The target was a VRR-NUC domain-containing protein: MIRQYLAVRGIESVHVPNGAVLAGDSKARGQQMNTLKGQGLKLGFPDLIAFAPKGQIGFIEVKSESGRVSDDQKACHEWLIVLGHKVSVCRSIEDVAETLEAWGWA

The starting binder was a nanobody, numbered here sequentially along its chain: EVQLVESGGGVVQPGGSLRLSCAASGFTFSDYRMYWYRQAAGIERELIATISDSGRTNYVDSVKGRFTISRDNSENTMYLQMNSLRAEDTGLYYCARDDGYNYLIKYWGQGTLVTVSS

Predicted structure:
């Protein structure tokens, strides 16, 4: 829904695969996670990277209506914000529309 | 009616220190991430520091190690301790509050002026 809405507005988006499927017991899953972090996995990274004209990008965390923003997500979002990047949490198409307006993309 | 009122600005020499305060009212202060911005003449407001509701802090590189953001939830007040001030720190300092969930700034204070000059 959200990516489809962005596309209708002429905004390309890329889904970041944050949810790795880990196999095996707890130890094996822990080792796989450490390997992924060593390869550049950033815990809490936003679900979508949105691309607008003139080289503009923004980061969107997609949540269900009741979904919580995790501590890892909050820390990552704050890191991106102080670097000067646009970040928003969206739970609905209405949130996306408000975000685009605030970012000056609407 | 959300209100944010900054104080503590003034004139200081390079290398000096100031402590800014932001008194907040009209909302549950402890639930919100708070922000310090500054604006030099002829320039857009720039973010300089954030503090989350849990007390996690972040700084832009230009102030790291010199500025410290903090909050006292019992007094509904956020602070900015500014040390080793430079001429480039001159500007109007604003506190701000976001919308509580989307990181979109909704409220601004009126600002307090900091002038760093000999």
């Amino acid at each position: 829904m959200i990516r489809q809405y962005l596309a209708v507005r002429g905004i390309e988006s890329v889904h970041v695969p944050n949810g790795a499927v880990l196999a095996g017991d707890s130890k094996a899953r822990g080792q796989q996670m450490n390997t992924l972090k060593g390869q550049g996995l950033k815990l809490g990274f936003p679900d979508l990277i949105a691309f607008a004209p003139k080289g503009q990008i923004g980061f969107i965390e997609v949540k269900s209506e009741s979904g919580r923003v995790s501590d890892d997500q909050k820390a990552c979002h704050e890191w991106l914000i102080v670097l000067g990047h646009k970040v928003s949490v969206c739970r609905s198409i209405e949130d996306v529309a408000e975000t685009l307006e605030a970012w000056g993309w609407a | 009616e959300v209100q944010l009122v900054e104080s503590g600005g003034g004139v200081v020499q390079p290398g000096g220190s100031l402590r800014l305060s932001c008194a907040a009212s009209g909302f549950t202060f402890s639930d919100y991430r708070m922000y310090w911005y500054r604006q030099a003449a002829g320039i857009e407001r720039e973010l300089i520091a954030t503090i989350s509701d849990s007390g996690r802090t972040n700084y832009v590189d230009s102030v790291k190690g010199r500025f410290t953001i903090s909050r006292d939830n019992s007094e509904n007040t956020m602070y900015l301790q500014m040390n080793s001030l430079r001429a480039e720190d001159t500007g109007l300092y604003y506190c701000a509050r976001d919308d509580g969930y989307n990181y979109l700034i909704k409220y601004w204070g009126q600002g307090t002026l900091v002038t760093v000059s000999s």

Every structure and binding outcome below is a computed prediction, with no measurement behind it.

The first mutant carried R33L in CDR1, where Arg33 had lain against the target's Glu78 and formed a salt bridge with it. When this swap was modeled, the complex was stabilized. Leu33 still rested on Glu78, suggesting that nonpolar contact suited this spot better than a second positive charge, since the binder's Arg56 already paired with that glutamate. This mutant became the parent.

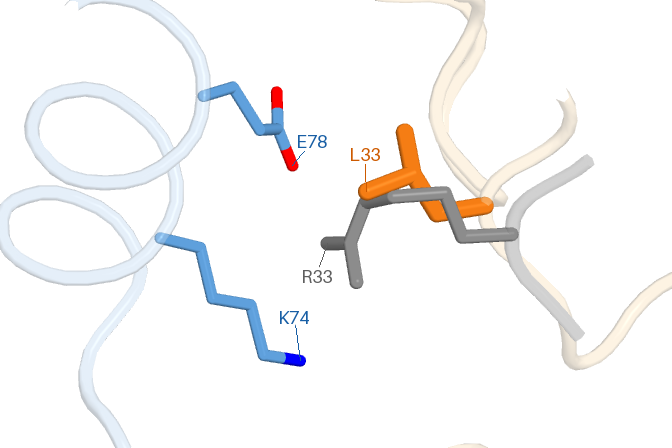
R33L is shown near the target's Lys74 and Glu78, with the old side chain gray, the new one orange and target residues blue. Each close-up shows one of several predicted models, with close polar atoms joined by dashes; the discussion ignores those that don't recur across predictions.

Next came N58L in CDR2 and N102P in CDR3. Asn58 had touched the target's Val82, and Asn102 had hydrogen-bonded to the backbone of its Val89. Where these swaps were made, predicted affinity fell sharply. No reliable binding pose emerged. Proline cannot donate a hydrogen bond and may have distorted the loop, though either swap could have been responsible.

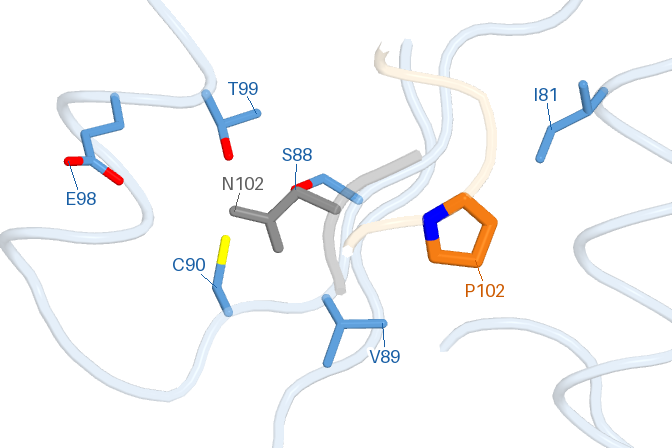
N102P is overlaid on the parent's pose near the target's Ser88 and Val89.

L33R was then paired with R56Q in CDR2. Leu33 had touched the target's Glu78, while Arg56 had formed a salt bridge with that residue and leaned on nearby Ala75. With these swaps, the binder was expected to bind far less tightly. Arg33 regained its salt bridge, but Gln56 made no lasting contact. New contacts elsewhere with the target's Glu78 and Val89 did not compensate. Apparently an arginine at 33 could not stand in for one at 56.

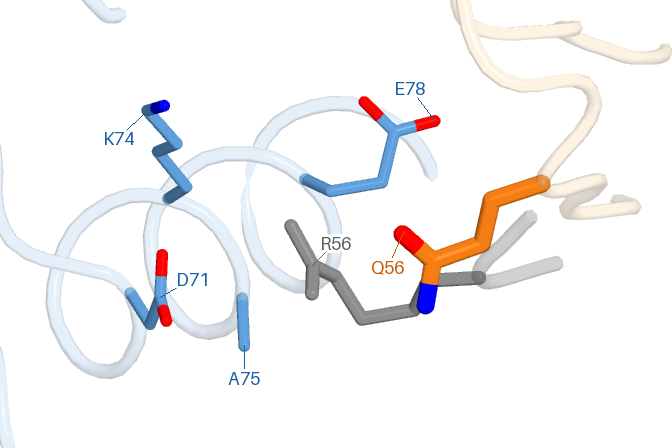
R56Q is shown beside the target's Ala75 and Glu78.

Another mutant combined L33R with N102G, replacing the leucine on the target's Glu78 and the asparagine bonded to its Val89 backbone. The predicted consequence was greatly weakened binding. The binder could not be placed with confidence. Undoing the first swap probably contributed, and glycine may also have loosened CDR3.

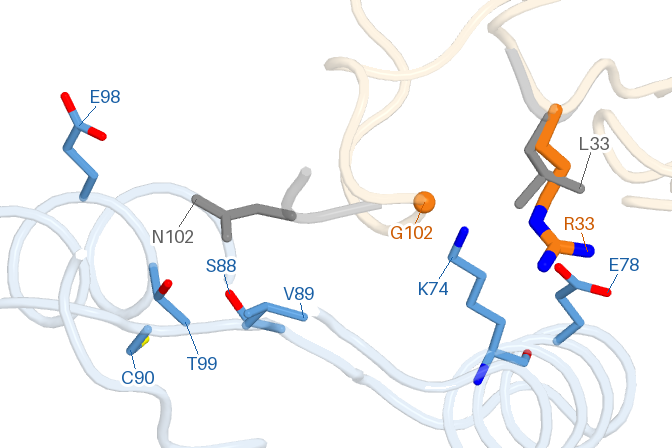
N102G and L33R are overlaid on the parent's pose near the target's Glu78 and Val89.

R56Y and L104W put aromatic rings where Arg56 had met the target's Ala75 and Glu78 and where Leu104, in CDR3, had touched its Ala102. When the pair was modeled, the complex was strongly destabilized. Without a dependable pose, lost charge pairing and excess bulk remained only possible explanations.

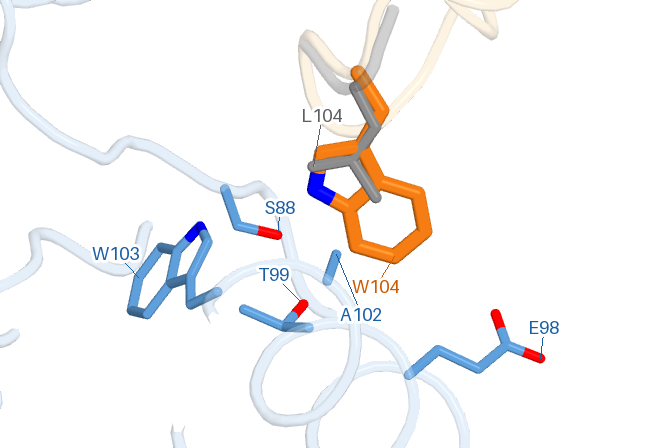
L104W is shown near the target's Thr99, Ala102 and Trp103.

N102H and Y103L changed neighbors in CDR3. Asn102 had bonded to the target's Val89 backbone, while Tyr103 had hydrogen-bonded to its His77 and nestled against His77, Ile81 and Val87. Where both swaps were made, computed affinity was roughly preserved, and the parent was kept. His102 formed hydrogen bonds with the target's Ser88, Val89 and Asp95. Leu103 covered the old patch plus Val89 but lacked the bond to His77, so gains and losses may have canceled.

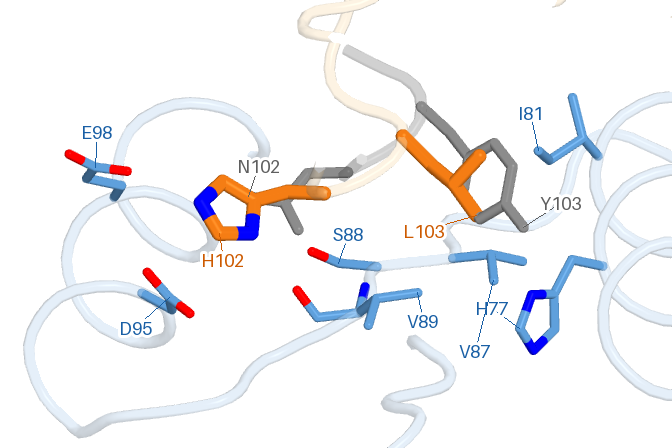
Y103L and N102H are shown with the target's His77, Ile81, Val89 and Asp95.

In CDR2, R56W and N58V replaced the arginine on the target's Ala75 and Glu78 and the asparagine on its Val82. With these swaps, the binder was expected to hold much less tightly. Its position on the target was uncertain. Neither new side chain could pair with a carboxylate, so the missing salt bridge was a plausible cause.

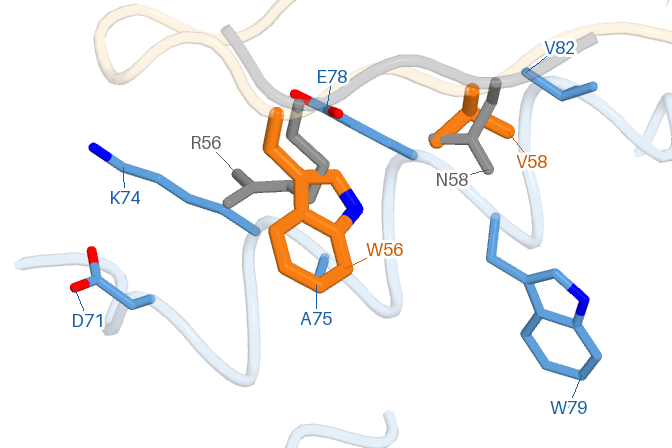
R56W and N58V are shown near the target's Ala75, Glu78 and Val82.

R56V came with Y59R, also in CDR2. Arg56 had engaged the target's Ala75 and Glu78, whereas Tyr59 had only grazed its Val82. The modeled consequence was much weaker binding. Val56 scarcely reached Glu78, and Arg59 remained peripheral. The binder's Asn102 traded its hydrogen bond to the target's Val89 for one to Ser88, while Tyr103 gained contact with Val89. A positive charge at 59 seemed no substitute for one at 56.

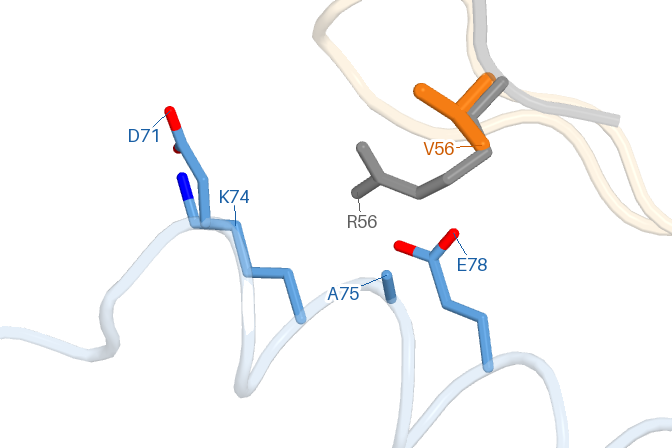
R56V is shown beside the target's Ala75 and Glu78.

L33H and Y59M altered the leucine resting on the target's Glu78 and the tyrosine brushing its Val82. When they were modeled, the complex was greatly destabilized. His33 hydrogen-bonded to Glu78, Met59 hardly met Val82, and the binder's framework Leu47 lost contact with that valine. This fit a preference for a nonpolar residue at 33, although the contacts did not readily explain so large a loss.

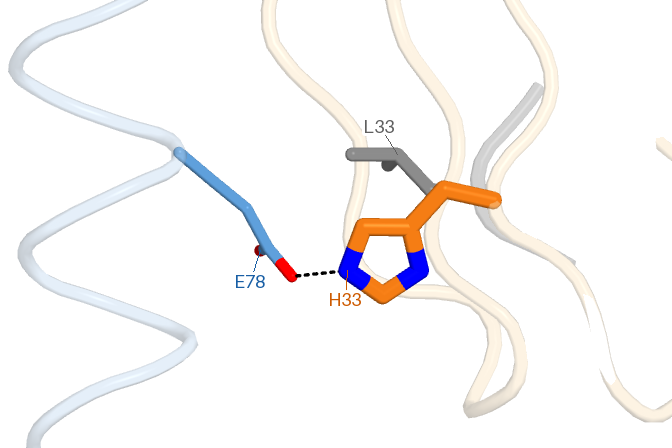
L33H is shown next to the target's Glu78.

N102S and L104V shortened two CDR3 side chains, which had contacted the target's Val89 backbone and Ala102, respectively. Where these swaps were made, predicted affinity held about steady, and the parent stayed. Ser102 settled against the target's Ser88, and Val104 still reached its Ala102. The asparagine's hydrogen bond therefore appeared replaceable.

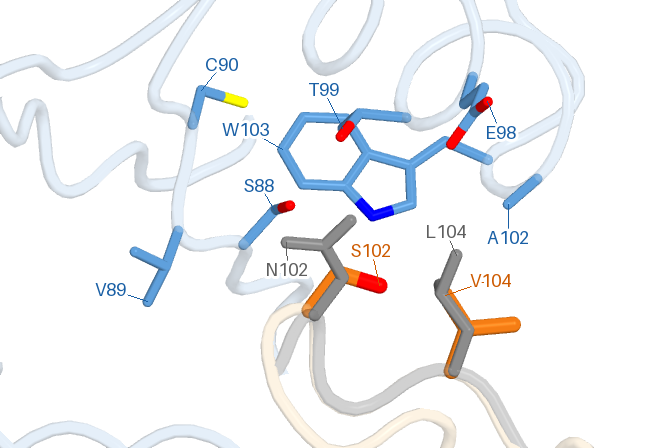
N102S and L104V are shown with the target's Ser88, Val89 and Ala102.

Y101E and N102L followed in the same loop. Tyr101 had only skimmed the target's Val89, whose backbone Asn102 had bonded to. With this pair, the binder was expected to bind more tightly. Glu101 lay against Val89, made a backbone-to-backbone hydrogen bond with it, and formed a salt bridge with the target's Arg91. Leu102 rested on the target's Asp95 and Glu98. Engaging both strand and helix probably helped, though neither swap was tested alone. This mutant became the parent.

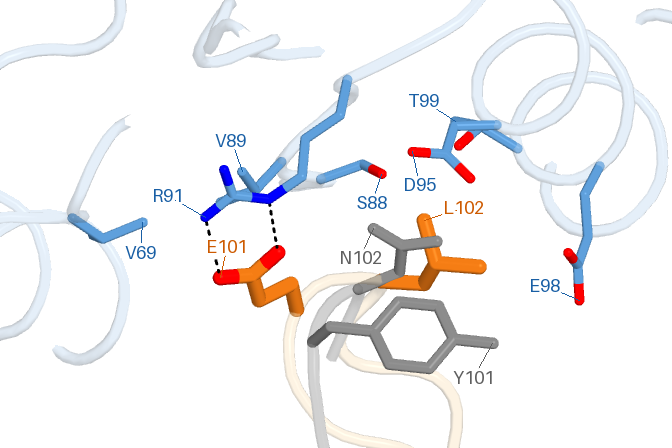
N102L and Y101E are shown with the target's Val89, Arg91, Asp95 and Glu98.

The next mutant carried R56I and Y103F. Arg56 had contacted the target's Ala75 and Glu78, and Tyr103 its His77, Ile81 and Val87. The computed consequence was severely weakened binding. No trustworthy pose was found. The swaps removed the charge that paired with Glu78 and the hydroxyl suited to bonding with His77, and either loss may have mattered.

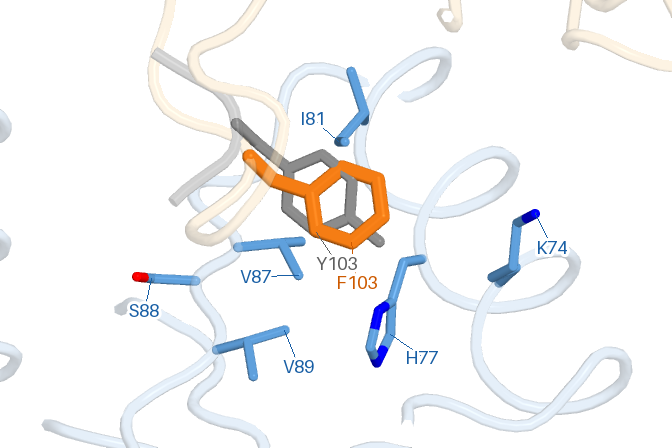
Y103F is shown among the target's His77, Ile81 and Val87.

Y35F in CDR1 was combined with L102Y. Tyr35 had made only glancing contact with the target's Ile81, while Leu102 had lain on its Asp95 and Glu98. When these swaps were modeled, the complex was destabilized. Phe35 stayed marginal, and Tyr102 kept both contacts while adding hydrogen bonds to the two acids. The contacts left this decline unexplained.

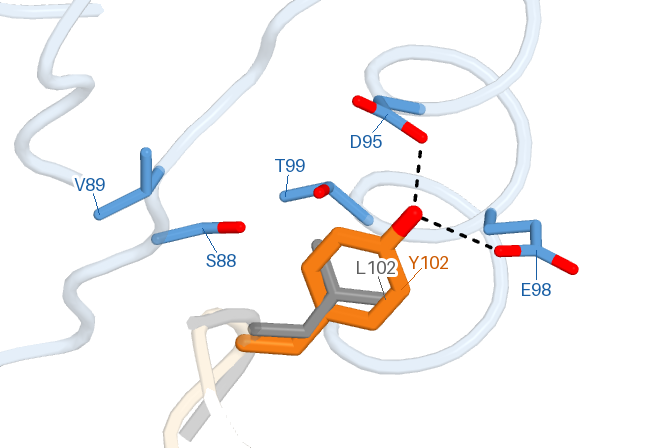
L102Y is shown near the target's Asp95 and Glu98.

R56H and N58Y revisited the CDR2 residues that had met the target's Ala75 and Glu78, and its Val82, respectively. Where both were made, predicted affinity dropped steeply. The binder took up no convincing pose. Histidine, shorter than arginine and mostly neutral, probably could not maintain the salt bridge, and tyrosine may have crowded the target's helix.

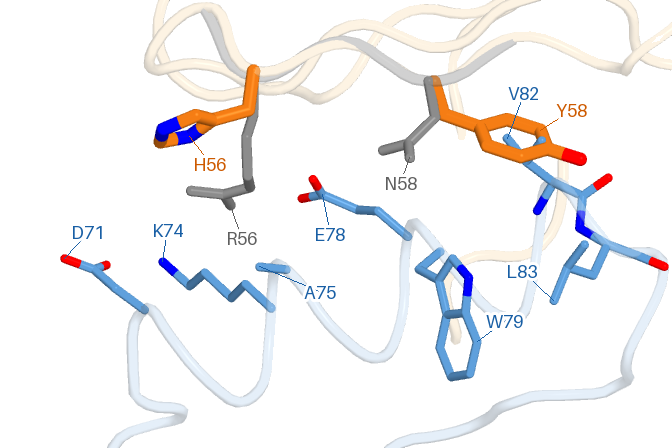
N58Y and R56H are overlaid on the parent's pose near the target's Ala75, Glu78 and Val82.

N58L was then joined by Y103H. Asn58 had touched the target's Val82, and Tyr103 its His77, Ile81 and Val87. With these swaps, the binder was expected to bind less tightly. Leu58 spread across the target's Glu78, Trp79 and Val82, and Leu102 gained a backbone hydrogen bond to its Ser88. His103 retained Ile81 and Val87 but lost His77, which may have outweighed those additions.

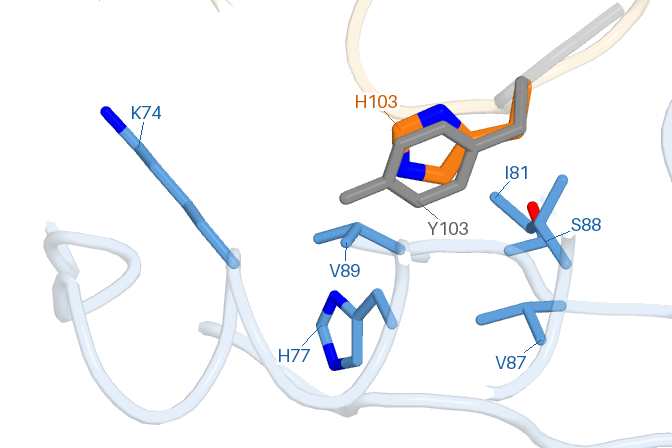
Y103H is shown among the target's His77, Ile81 and Val87.

E101Q and L102K shifted the charge of CDR3. Glu101 had engaged the target's Val89 and Arg91, and Leu102 its Asp95 and Glu98. The predicted consequence was strengthened binding. Gln101 lost the salt bridge and backbone bond, only brushing Val89. Lys102, however, lay along both acids, formed salt bridges with them and made a backbone hydrogen bond to the target's Ser88. The binder's Tyr103 also gained contact with Ser88 and Val89. A more positive loop likely suited this acidic patch, and both swaps passed into the new parent.

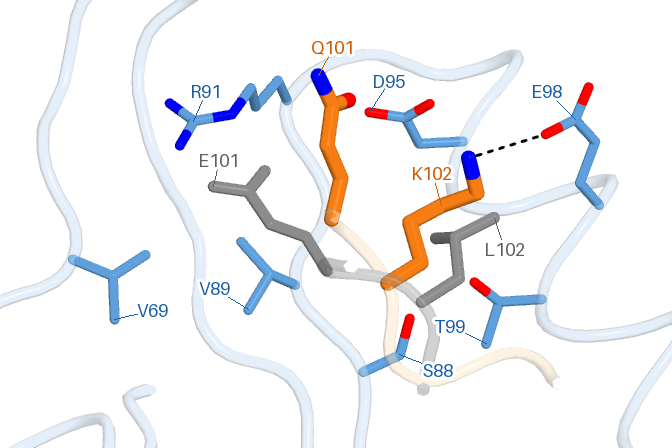
L102K and E101Q are shown with the target's Ser88, Arg91, Asp95 and Glu98.

L33R and K102R put arginines where Leu33 had touched the target's Glu78 and Lys102 had engaged its Ser88, Asp95 and Glu98. When they were modeled, the complex was destabilized. Arg102 kept the lysine's interactions and reached the target's Val89, and Arg33 paired with Glu78. However, the binder's Arg56 and Tyr103 lost contact with the target's Ala75 and Ser88, respectively. Given the first mutant, Arg33 was the likelier cause.

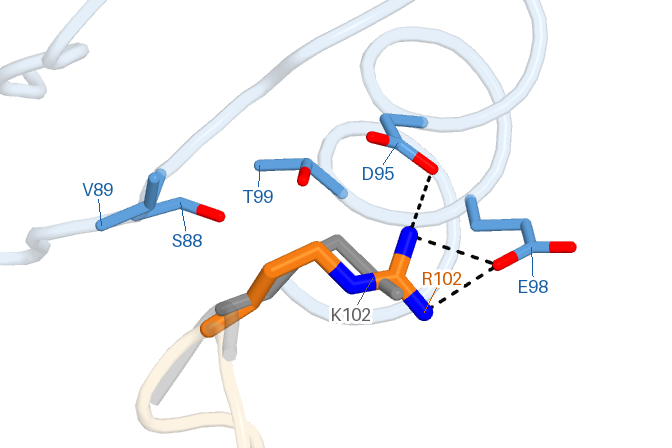
K102R is shown near the target's Ser88, Asp95 and Glu98.

R56M and K102Q neutralized the arginine paired with the target's Glu78 and the lysine paired with its Asp95 and Glu98. Where these swaps were made, computed affinity fell. Met56 still lay against the target's Ala75 and Glu78, and Gln102 hydrogen-bonded to its Ser88, Val89, Asp95 and Thr99. Neutral contacts apparently did not make up for the salt bridges.

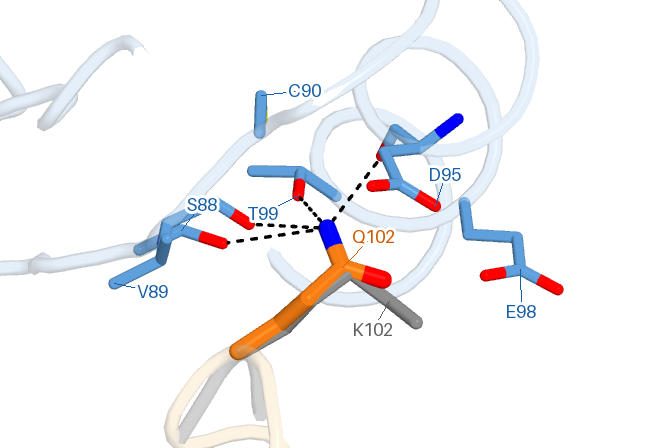
K102Q is shown with the target's Ser88, Val89, Asp95 and Thr99.

The best design overall carried R33L, Y101Q and N102K relative to the start, and was predicted to bind far better, with a confidently modeled interface: EVQLVESGGGVVQPGGSLRLSCAASGFTFSDYLMYWYRQAAGIERELIATISDSGRTNYVDSVKGRFTISRDNSENTMYLQMNSLRAEDTGLYYCARDDGQKYLIKYWGQGTLVTVSS

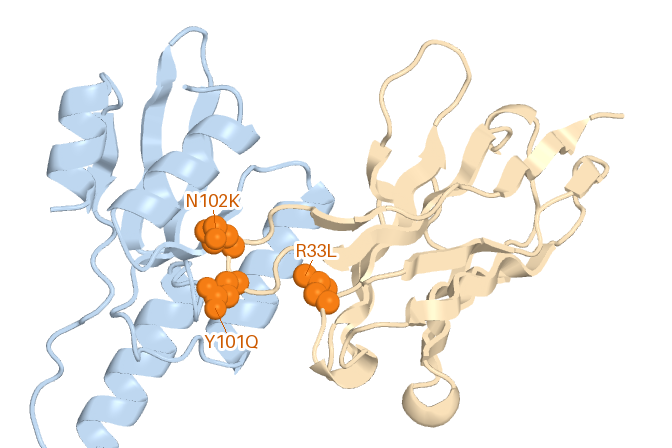
The whole final complex is shown with the target pale blue, the binder pale orange and the side chains that differ from the start as orange spheres.

Taken together, the predictions favored a binder that met two acidic sites with long, positive side chains and covered the nonpolar patch between them. Arg56 served the target's Glu78, and Lys102 served its Asp95 and Glu98. Every mutant lacking Arg56 fared worse, although each carried a second swap. Position 102 was more tolerant, but did best as lysine beside a neutral Gln101. At 103, tyrosine offered both a ring for the target's Ile81, Val87 and Val89 and a hydrogen bond to its His77. Leucine there was tolerated alongside His102.

Around these anchors, the predictions favored leucine at 33 and a modest aliphatic side chain at 104, facing the target's Ala102, while the binder's Leu47, Thr50 and Asn58 covered the target's Val82. They argued against arginine at 33 and, on the weaker evidence of paired swaps, against histidine at 33, hydrophobic replacements at 58, proline or glycine at 102, phenylalanine or histidine at 103, and tryptophan at 104. Extra hydrogen bonds or salt bridges did not by themselves ensure better predicted binding.